The target was 6,7-dimethyl-8-ribityllumazine synthase from Bartonella bacilliformis.

Target sequence: MTQKLHINPHLLIVEARFYNEISDELLAGAVSVLQKSGVSYDIITVPGALEIPAAIAFAEKDKTVFYDGYVALGCVIRGETYHFEIVADNSCRALMDLTVHQQLAIGNGILTVENEKQAWARAKQGEKNKGDFAAEAALCMIALKKRFGDNR

Starting nanobody, numbered sequentially along the chain: EVQLVESGGGLVQAGGSLRLFCAASGFTFSIADMAWLRQAPGKRREWVAMILSKGKAIYADSVKDRFTISRDNAKNTVSLQMNSLKPEDTAIYFCAAAFPTDGIIRRAYDHWGQGTQVTVSS

In silico complex, binder last:
């Protein structure tokens, strides 16, 4: 016996917009994937990449809205201090903790690069950018989670 | 009360052009993402073009290079310039908006206009 339901995933895009023009390209890439897939989404903006994991955790605890998955977008460019390494490592570690310990479907589109040229190489429109790949990853993980079944 | 009013539809020969307009009111237009969608008879509504609040435009593959979406935040309008029209573009075109009702969360397309008919004859 098979039960078929038309279930449209609903996602939350969490973006940090320190570099506005790069963020515009990443968001456009992610939104393009979700729109072409017929998937609904919400968007929130946070002050920086370090705030992205907490925003996802807050959204998970909010029982008034259900999200099937998440897309994290941001850009961290190395400066003259080790602050870059703190931001890059801790934001990524916290996202990984959420995926593993809370079994969240998260596509990670936070660029961590050495300079603006590298950032633009990852954000420029060719066929796809890192925002596209992050949204595709989120959709893939939503489907994979569903395939293995949260039967409880 | 949120209102989206489309205009500019009509009958046009294949290869021709039309420009659609959407007048918006009842929300802060400058922070909203605006979109055009269309629905042909007997078909599902499909996304056509989107312009983000910051101005970046995104297009469905079927209309890329033929259609141009733009916004005028001073007049609270979004427009869709449609060139090189084909019979397959025949549809009712809807204007849609996504804006943060609480100032934080920008929700996808909660509000729609009534639509404007575009008919492209062979």
């Amino acid at each position: 016996m098979t039960q078929k339901l038309h279930i449209n995933p609903h996602l939350l895009i969490v973006e940090a917009r320190f570099y506005n023009e790069i963020s515009d390209e990443l968001l456009a890439g992610a939104v393009s994937v979700l729109q072409k897939s017929g998937v609904s989404y919400d968007i929130i903006t946070v002050p920086g990449a370090l705030e992205i994991p907490a925003a996802i955790a807050f959204a998970e605890k909010d029982k008034t809205v259900f999200y099937d998955g998440y897309v994290a977008l941001g850009c961290v460019i190395r400066g003259e201090t080790y602050h870059f390494e703190i931001v890059a490592d801790n934001s990524c570690r916290a996202l990984m903790d959420l995926t593993v310990h809370q079994q969240l479907a998260i596509g990670n589109g936070i660029l961590t690069v050495e300079n603006e040229k590298q950032a633009w190489a990852r954000a420029k429109q060719g066929e796809k950018n890192k925002g596209d790949f992050a949204a595709e990853a989120a959709l893939c993980m939503i489907a994979l989670k569903k395939r293995f079944g949260d039967n409880r | 009360e949120v209102q989206l009013v489309e205009s500019g539809g009509g009958l046009v020969q294949a290869g021709g052009s039309l420009r659609l307009f959407c007048a918006a009111s009842g929300f802060t237009f400058s922070i909203a993402d605006m979109a055009w969608l269309r629905q042909a008879p007997g078909k599902r509504r499909e996304w056509v073009a989107m312009i983000l609040s910051k101005g970046k435009a995104i297009y469905a593959d079927s209309v890329k290079d033929r259609f141009t979406i733009s916004r005028d935040n001073a007049k609270n309008t979004v427009s869709l310039q449609m060139n090189s029209l084909k019979p397959e573009d025949t549809a009712i075109y809807f204007c849609a908006a996504a804006f943060p009702t609480d100032g934080i969360i920008r929700r996808a397309y909660d509000h729609w206009g009534q639509g404007t008919q575009v008919t492209v004859s062979s």

All structures and binding outcomes described here were predicted by computation, and none was measured.

The first variant, M50D+I104M+Y109W, was predicted to be deleterious relative to the starting nanobody. It put a charge in CDR2 and changed two hydrophobic side chains in CDR3. Neither design could be placed reliably on the target, so contacts offered no explanation. The starting sequence remained the template, the design on which further swaps were made.

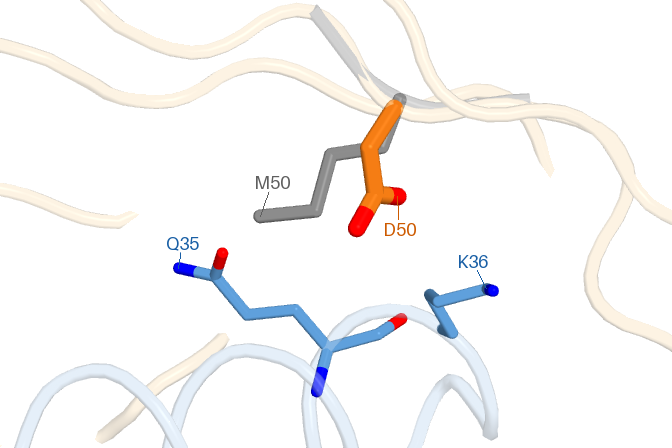
M50D near target Gln35 and Lys36, with the old binder overlaid on the new pose, the old side chain in gray, the new one in orange and target residues in blue. Here and below, any dashes link polar atoms that lie close in one sampled model; the text counts only contacts that most of the models share.

R107F was also predicted to be deleterious. An aromatic ring replaced a positive charge in CDR3, but the binding mode stayed too uncertain to interpret, and the swap was dropped.

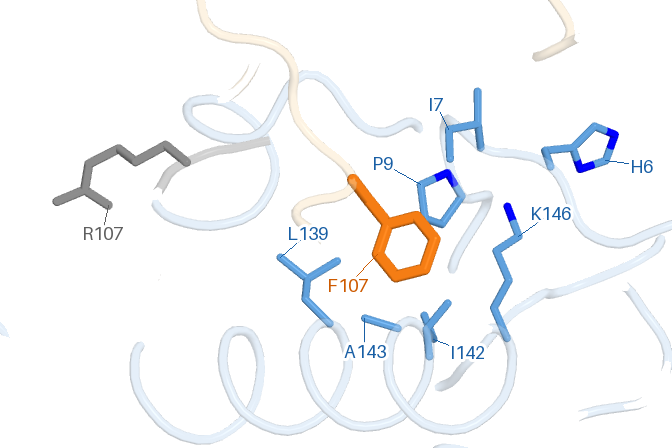
R107F near target Ile7, Pro9, Leu139 and Ile142, with the old binder overlaid on the new pose.

L52F, in CDR2, was predicted to be strongly beneficial. With Leu52 the nanobody had no well-defined placement, whereas Phe52 settled against Leu27, Ala28 and Val31 on a target helix. A broad, rigid ring probably covered this nonpolar patch better than leucine could, giving the binder an anchor. This variant became the template.

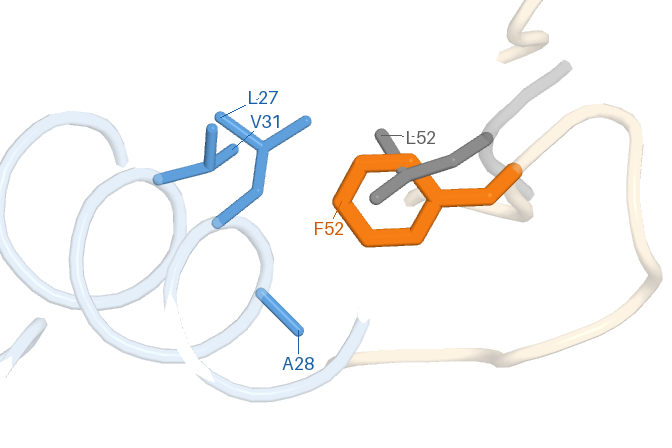
L52F beside target Leu27, Ala28 and Val31.

For the CDR3 swap I105L, the predicted effect was deleterious. Both side chains lay against target Asp42 and Ile44, but contacts disappeared elsewhere: binder Met50 left target Val31, binder Arg106 lost a salt bridge to target Glu15, and binder Arg107 left target Asp42. Moving the side chain's branch point may have disturbed the surrounding fit. The template kept Ile105.

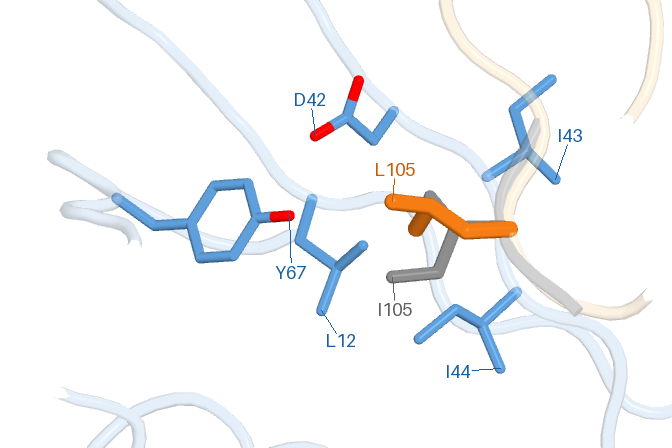
I105L among target Leu12, Asp42, Ile43, Ile44 and Tyr67.

K54R, in CDR2, was predicted to be beneficial. Binder Lys54 had formed a salt bridge with target Asp24. Arginine kept it, added another to target Glu21 and rested against target Asn20 and Asp24, although the like charge of target Arg17 remained nearby. Its wide guanidinium group plausibly suited this acidic patch better than lysine's amine. Elsewhere, binder Ile58 reached target Ala28, while binder Ala108 lost a backbone hydrogen bond to target Tyr41. The swap was carried forward.

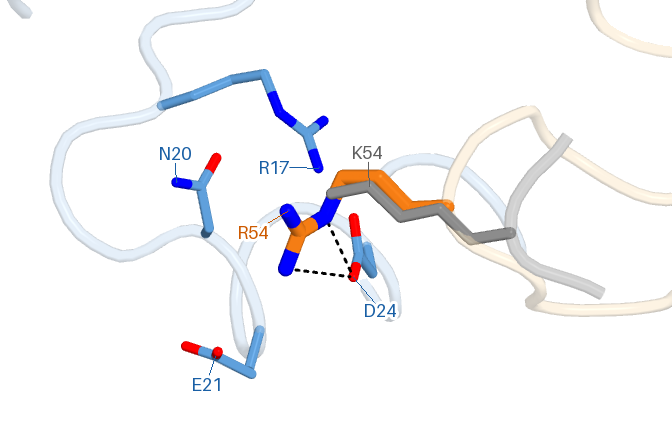
K54R with target Arg17, Asn20, Glu21 and Asp24.

Together, D33F+I105L+R107F were predicted to be beneficial. In CDR1, Asp33 had made no lasting contact, whereas Phe33 touched both Leu27 on the target's helix and Ile43 on its strand. Binder residue 105 moved from target Ile44 to Ile43, where it also formed a hydrogen bond between the backbones. Binder residue 107 stayed peripheral, grazing target Gln35 and Tyr41 instead of Asp42.

A larger nonpolar interface and the backbone pairing could both have helped, but no swap could be credited alone. All three entered the template, including two that had been unfavorable singly in earlier designs.

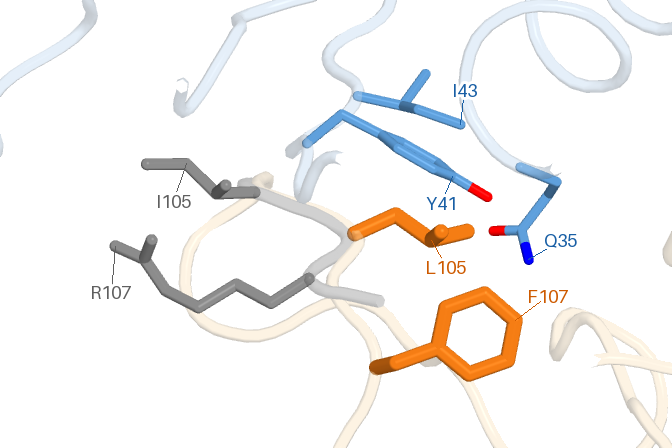
R107F and I105L near target Gln35, Tyr41 and Ile43, with the old binder overlaid on the new pose.

The reversal L105I was predicted to be neutral. Isoleucine kept the backbone hydrogen bond to target Ile43 but lost leucine's packing there, while binder Phe107 gained firmer contact with target Gln35. Either isomer seemed acceptable in this setting, and Leu105 stayed.

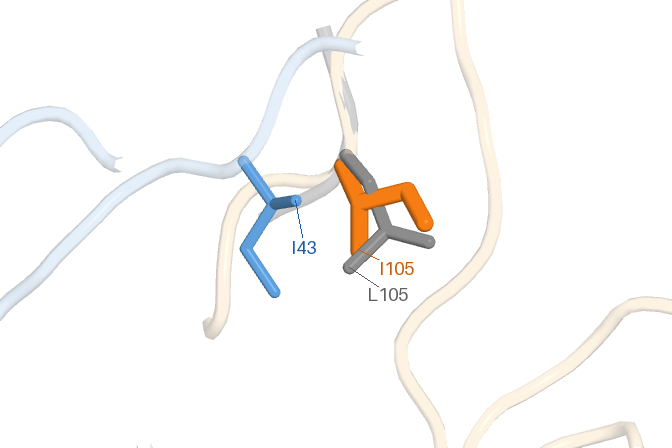
L105I beside target Ile43.

Shortening a CDR2 side chain with I58V likewise gave a neutral prediction. Valine retained contact with target Ala28 and Ser32 but no longer reached Val31. Binder Lys56 met target Asp24, and binder Tyr109 formed a hydrogen bond to target Gln35, perhaps offsetting the loss. The template was unchanged.

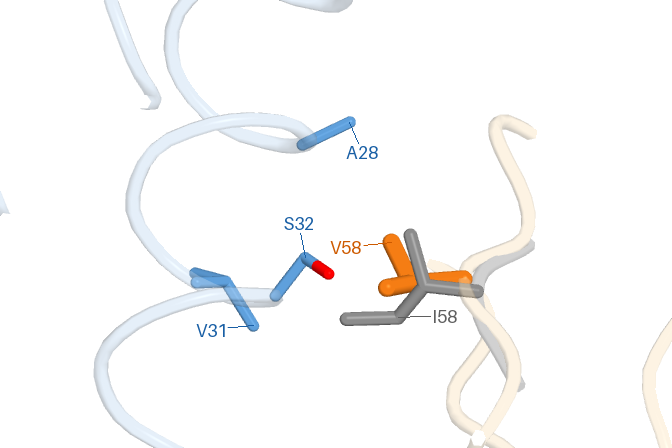
I58V with target Ala28, Val31 and Ser32.

R54T+F107A+Y109Q was predicted to be strongly deleterious, and the nanobody could no longer be placed reliably. In the template, Arg54 had paired with target Asp24, while Phe107 and Tyr109 had only skimmed the target around Gln35. Short, uncharged threonine could not replace that salt bridge, and removing two rings may also have unsettled CDR3. These effects could not be separated, and the variant was discarded.

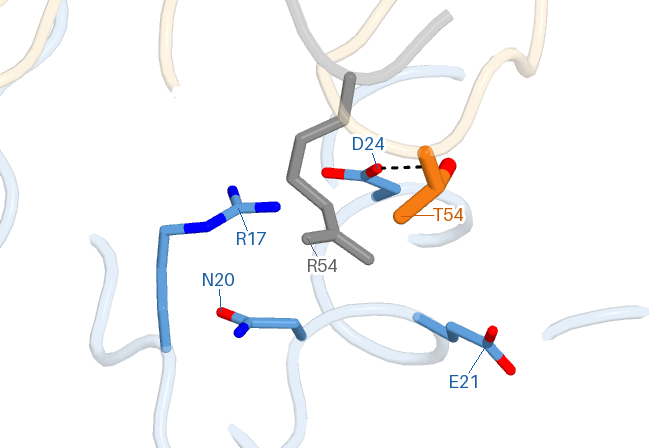
R54T with target Arg17, Asn20, Glu21 and Asp24.

I31T, in CDR1, was predicted to be neutral. Neither isoleucine nor the smaller, more polar threonine engaged the target consistently, which probably explained the tolerance. The template kept Ile31.

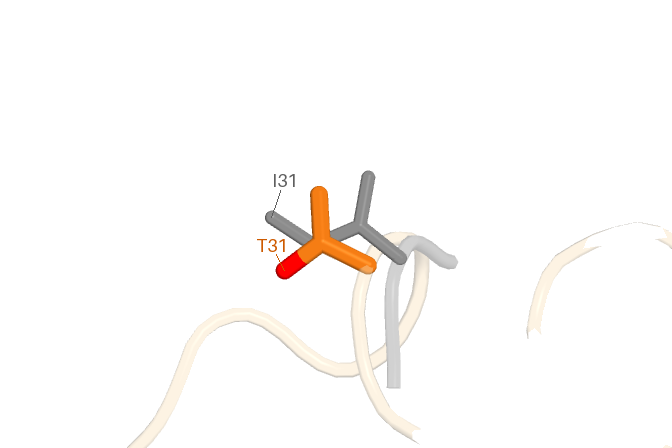
I31T, with no target residue close enough to be drawn.

For M50D+R54W+R106K, the prediction was strongly deleterious. Binder Met50 had lain against target Val31 and Gln35, whereas aspartate only formed a hydrogen bond to Gln35. Binder Trp54 touched target Asp24 and Leu27 but lacked arginine's salt bridge, and binder Lys106 stayed against target Asp42 without the earlier ion pair.

Binder Phe33, Lys56 and Ile58 also lost packing against the target helix, despite new framework contacts with target Thr2 and Lys36. Losing salt bridges while placing a charge beside a nonpolar patch was a likely cause, though each swap's share was unknown. None was kept.

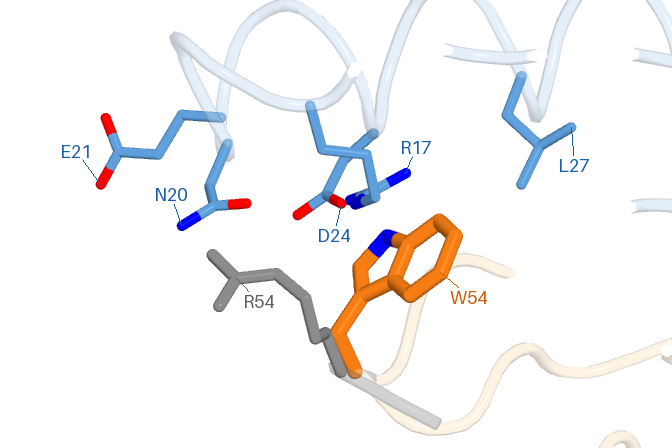
R54W among target Arg17, Asn20, Glu21, Asp24 and Leu27.

I58V+L105I+F107R was predicted to be strongly deleterious as well, and the pose shifted. Binder Arg107 formed a salt bridge with target Asp42, and CDR3 gained hydrogen bonds to target Thr45. However, binder residue 105 traded its backbone bond to target Ile43 for contact with Ile44, and binder residues 50, 52 and 58 all lost target Val31.

Because I58V and L105I had each been neutral alone, suspicion fell on F107R or on the combination. The new salt bridge may have drawn the binder away from its nonpolar anchor. The template stood.

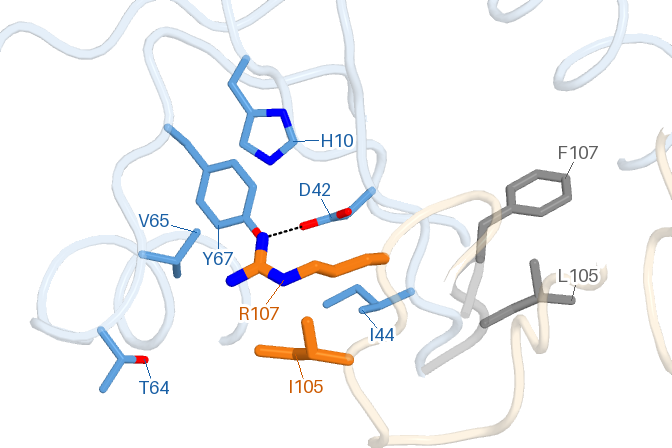
F107R and L105I near target His10, Asp42, Ile44 and Tyr67, with the old binder overlaid on the new pose.

L105W was predicted to be deleterious. The backbone hydrogen bond to target Ile43 survived, but leucine's packing there was lost, and binder Met50 left target Val31. New hydrogen bonds from binder Arg44 and Tyr109 to target Gln3 and Gln35, respectively, apparently did not compensate. Tryptophan may have been too bulky for the site and was not adopted.

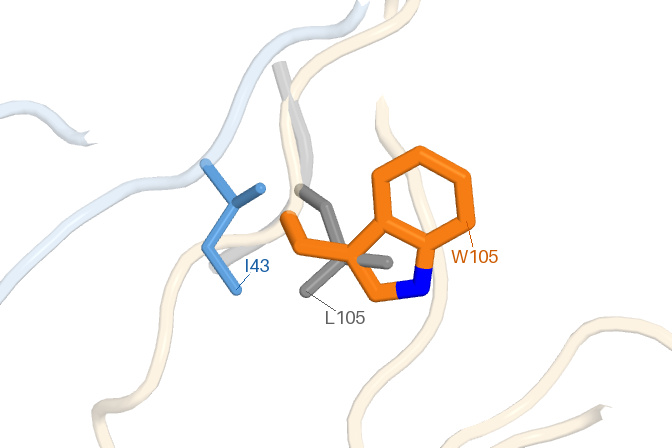
L105W beside target Ile43.

L105K, too, had a deleterious predicted effect. Lysine preserved the backbone bond without nestling against target Ile43, and binder Lys64 gained a salt bridge to target Glu127. Since isoleucine had lost the same packing harmlessly, the cost may have come from putting a charge beside a nonpolar residue. Leu105 was retained.

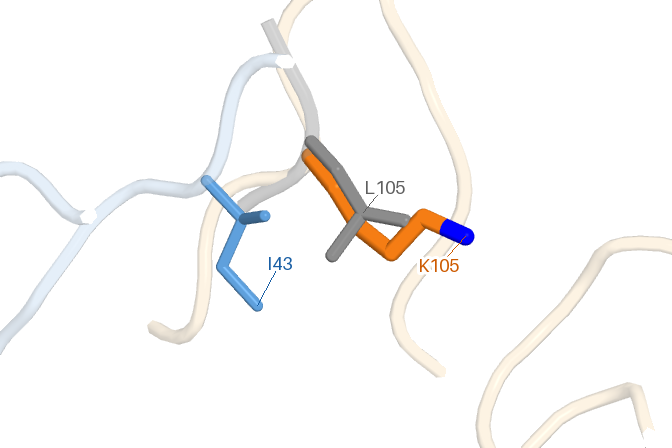
L105K beside target Ile43.

The best design overall carried D33F+L52F+K54R+I105L+R107F. It had a confidently modelled interface and was predicted to bind far better than the starting nanobody.

Final sequence: EVQLVESGGGLVQAGGSLRLFCAASGFTFSIAFMAWLRQAPGKRREWVAMIFSRGKAIYADSVKDRFTISRDNAKNTVSLQMNSLKPEDTAIYFCAAAFPTDGILRFAYDHWGQGTQVTVSS

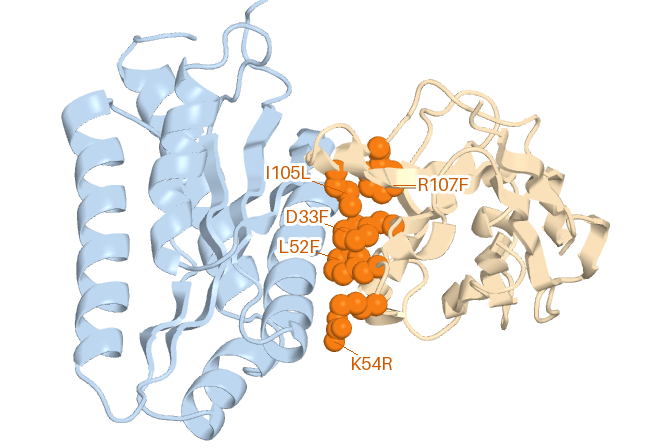
The final complex, with the target in pale blue, the binder in pale orange and side chains that differ from the start as orange spheres.

Against this target, the predictions favored nonpolar cover for its Leu27, Ala28, Val31 and Ile43. On the binder, that meant an aromatic ring at position 52, the clearest single gain, supported by Phe33, Met50 and isoleucine or valine at 58. Leucine or isoleucine suited binder position 105, whose backbone paired with target Ile43, and Phe107 appeared worth keeping in the final context despite its light contact.

Around this core, the predictions favored complementary charges, most clearly binder Arg54 facing target Asp24. Binder Lys56, Asp61 and Arg106 paired with target Glu25, Lys36 and Asp42, respectively, although none was tested alone. The changes to avoid were a very bulky or positively charged residue at binder position 105, and combinations that removed the Arg54 salt bridge or pulled CDR2 off target Val31, even when they added polar contacts elsewhere.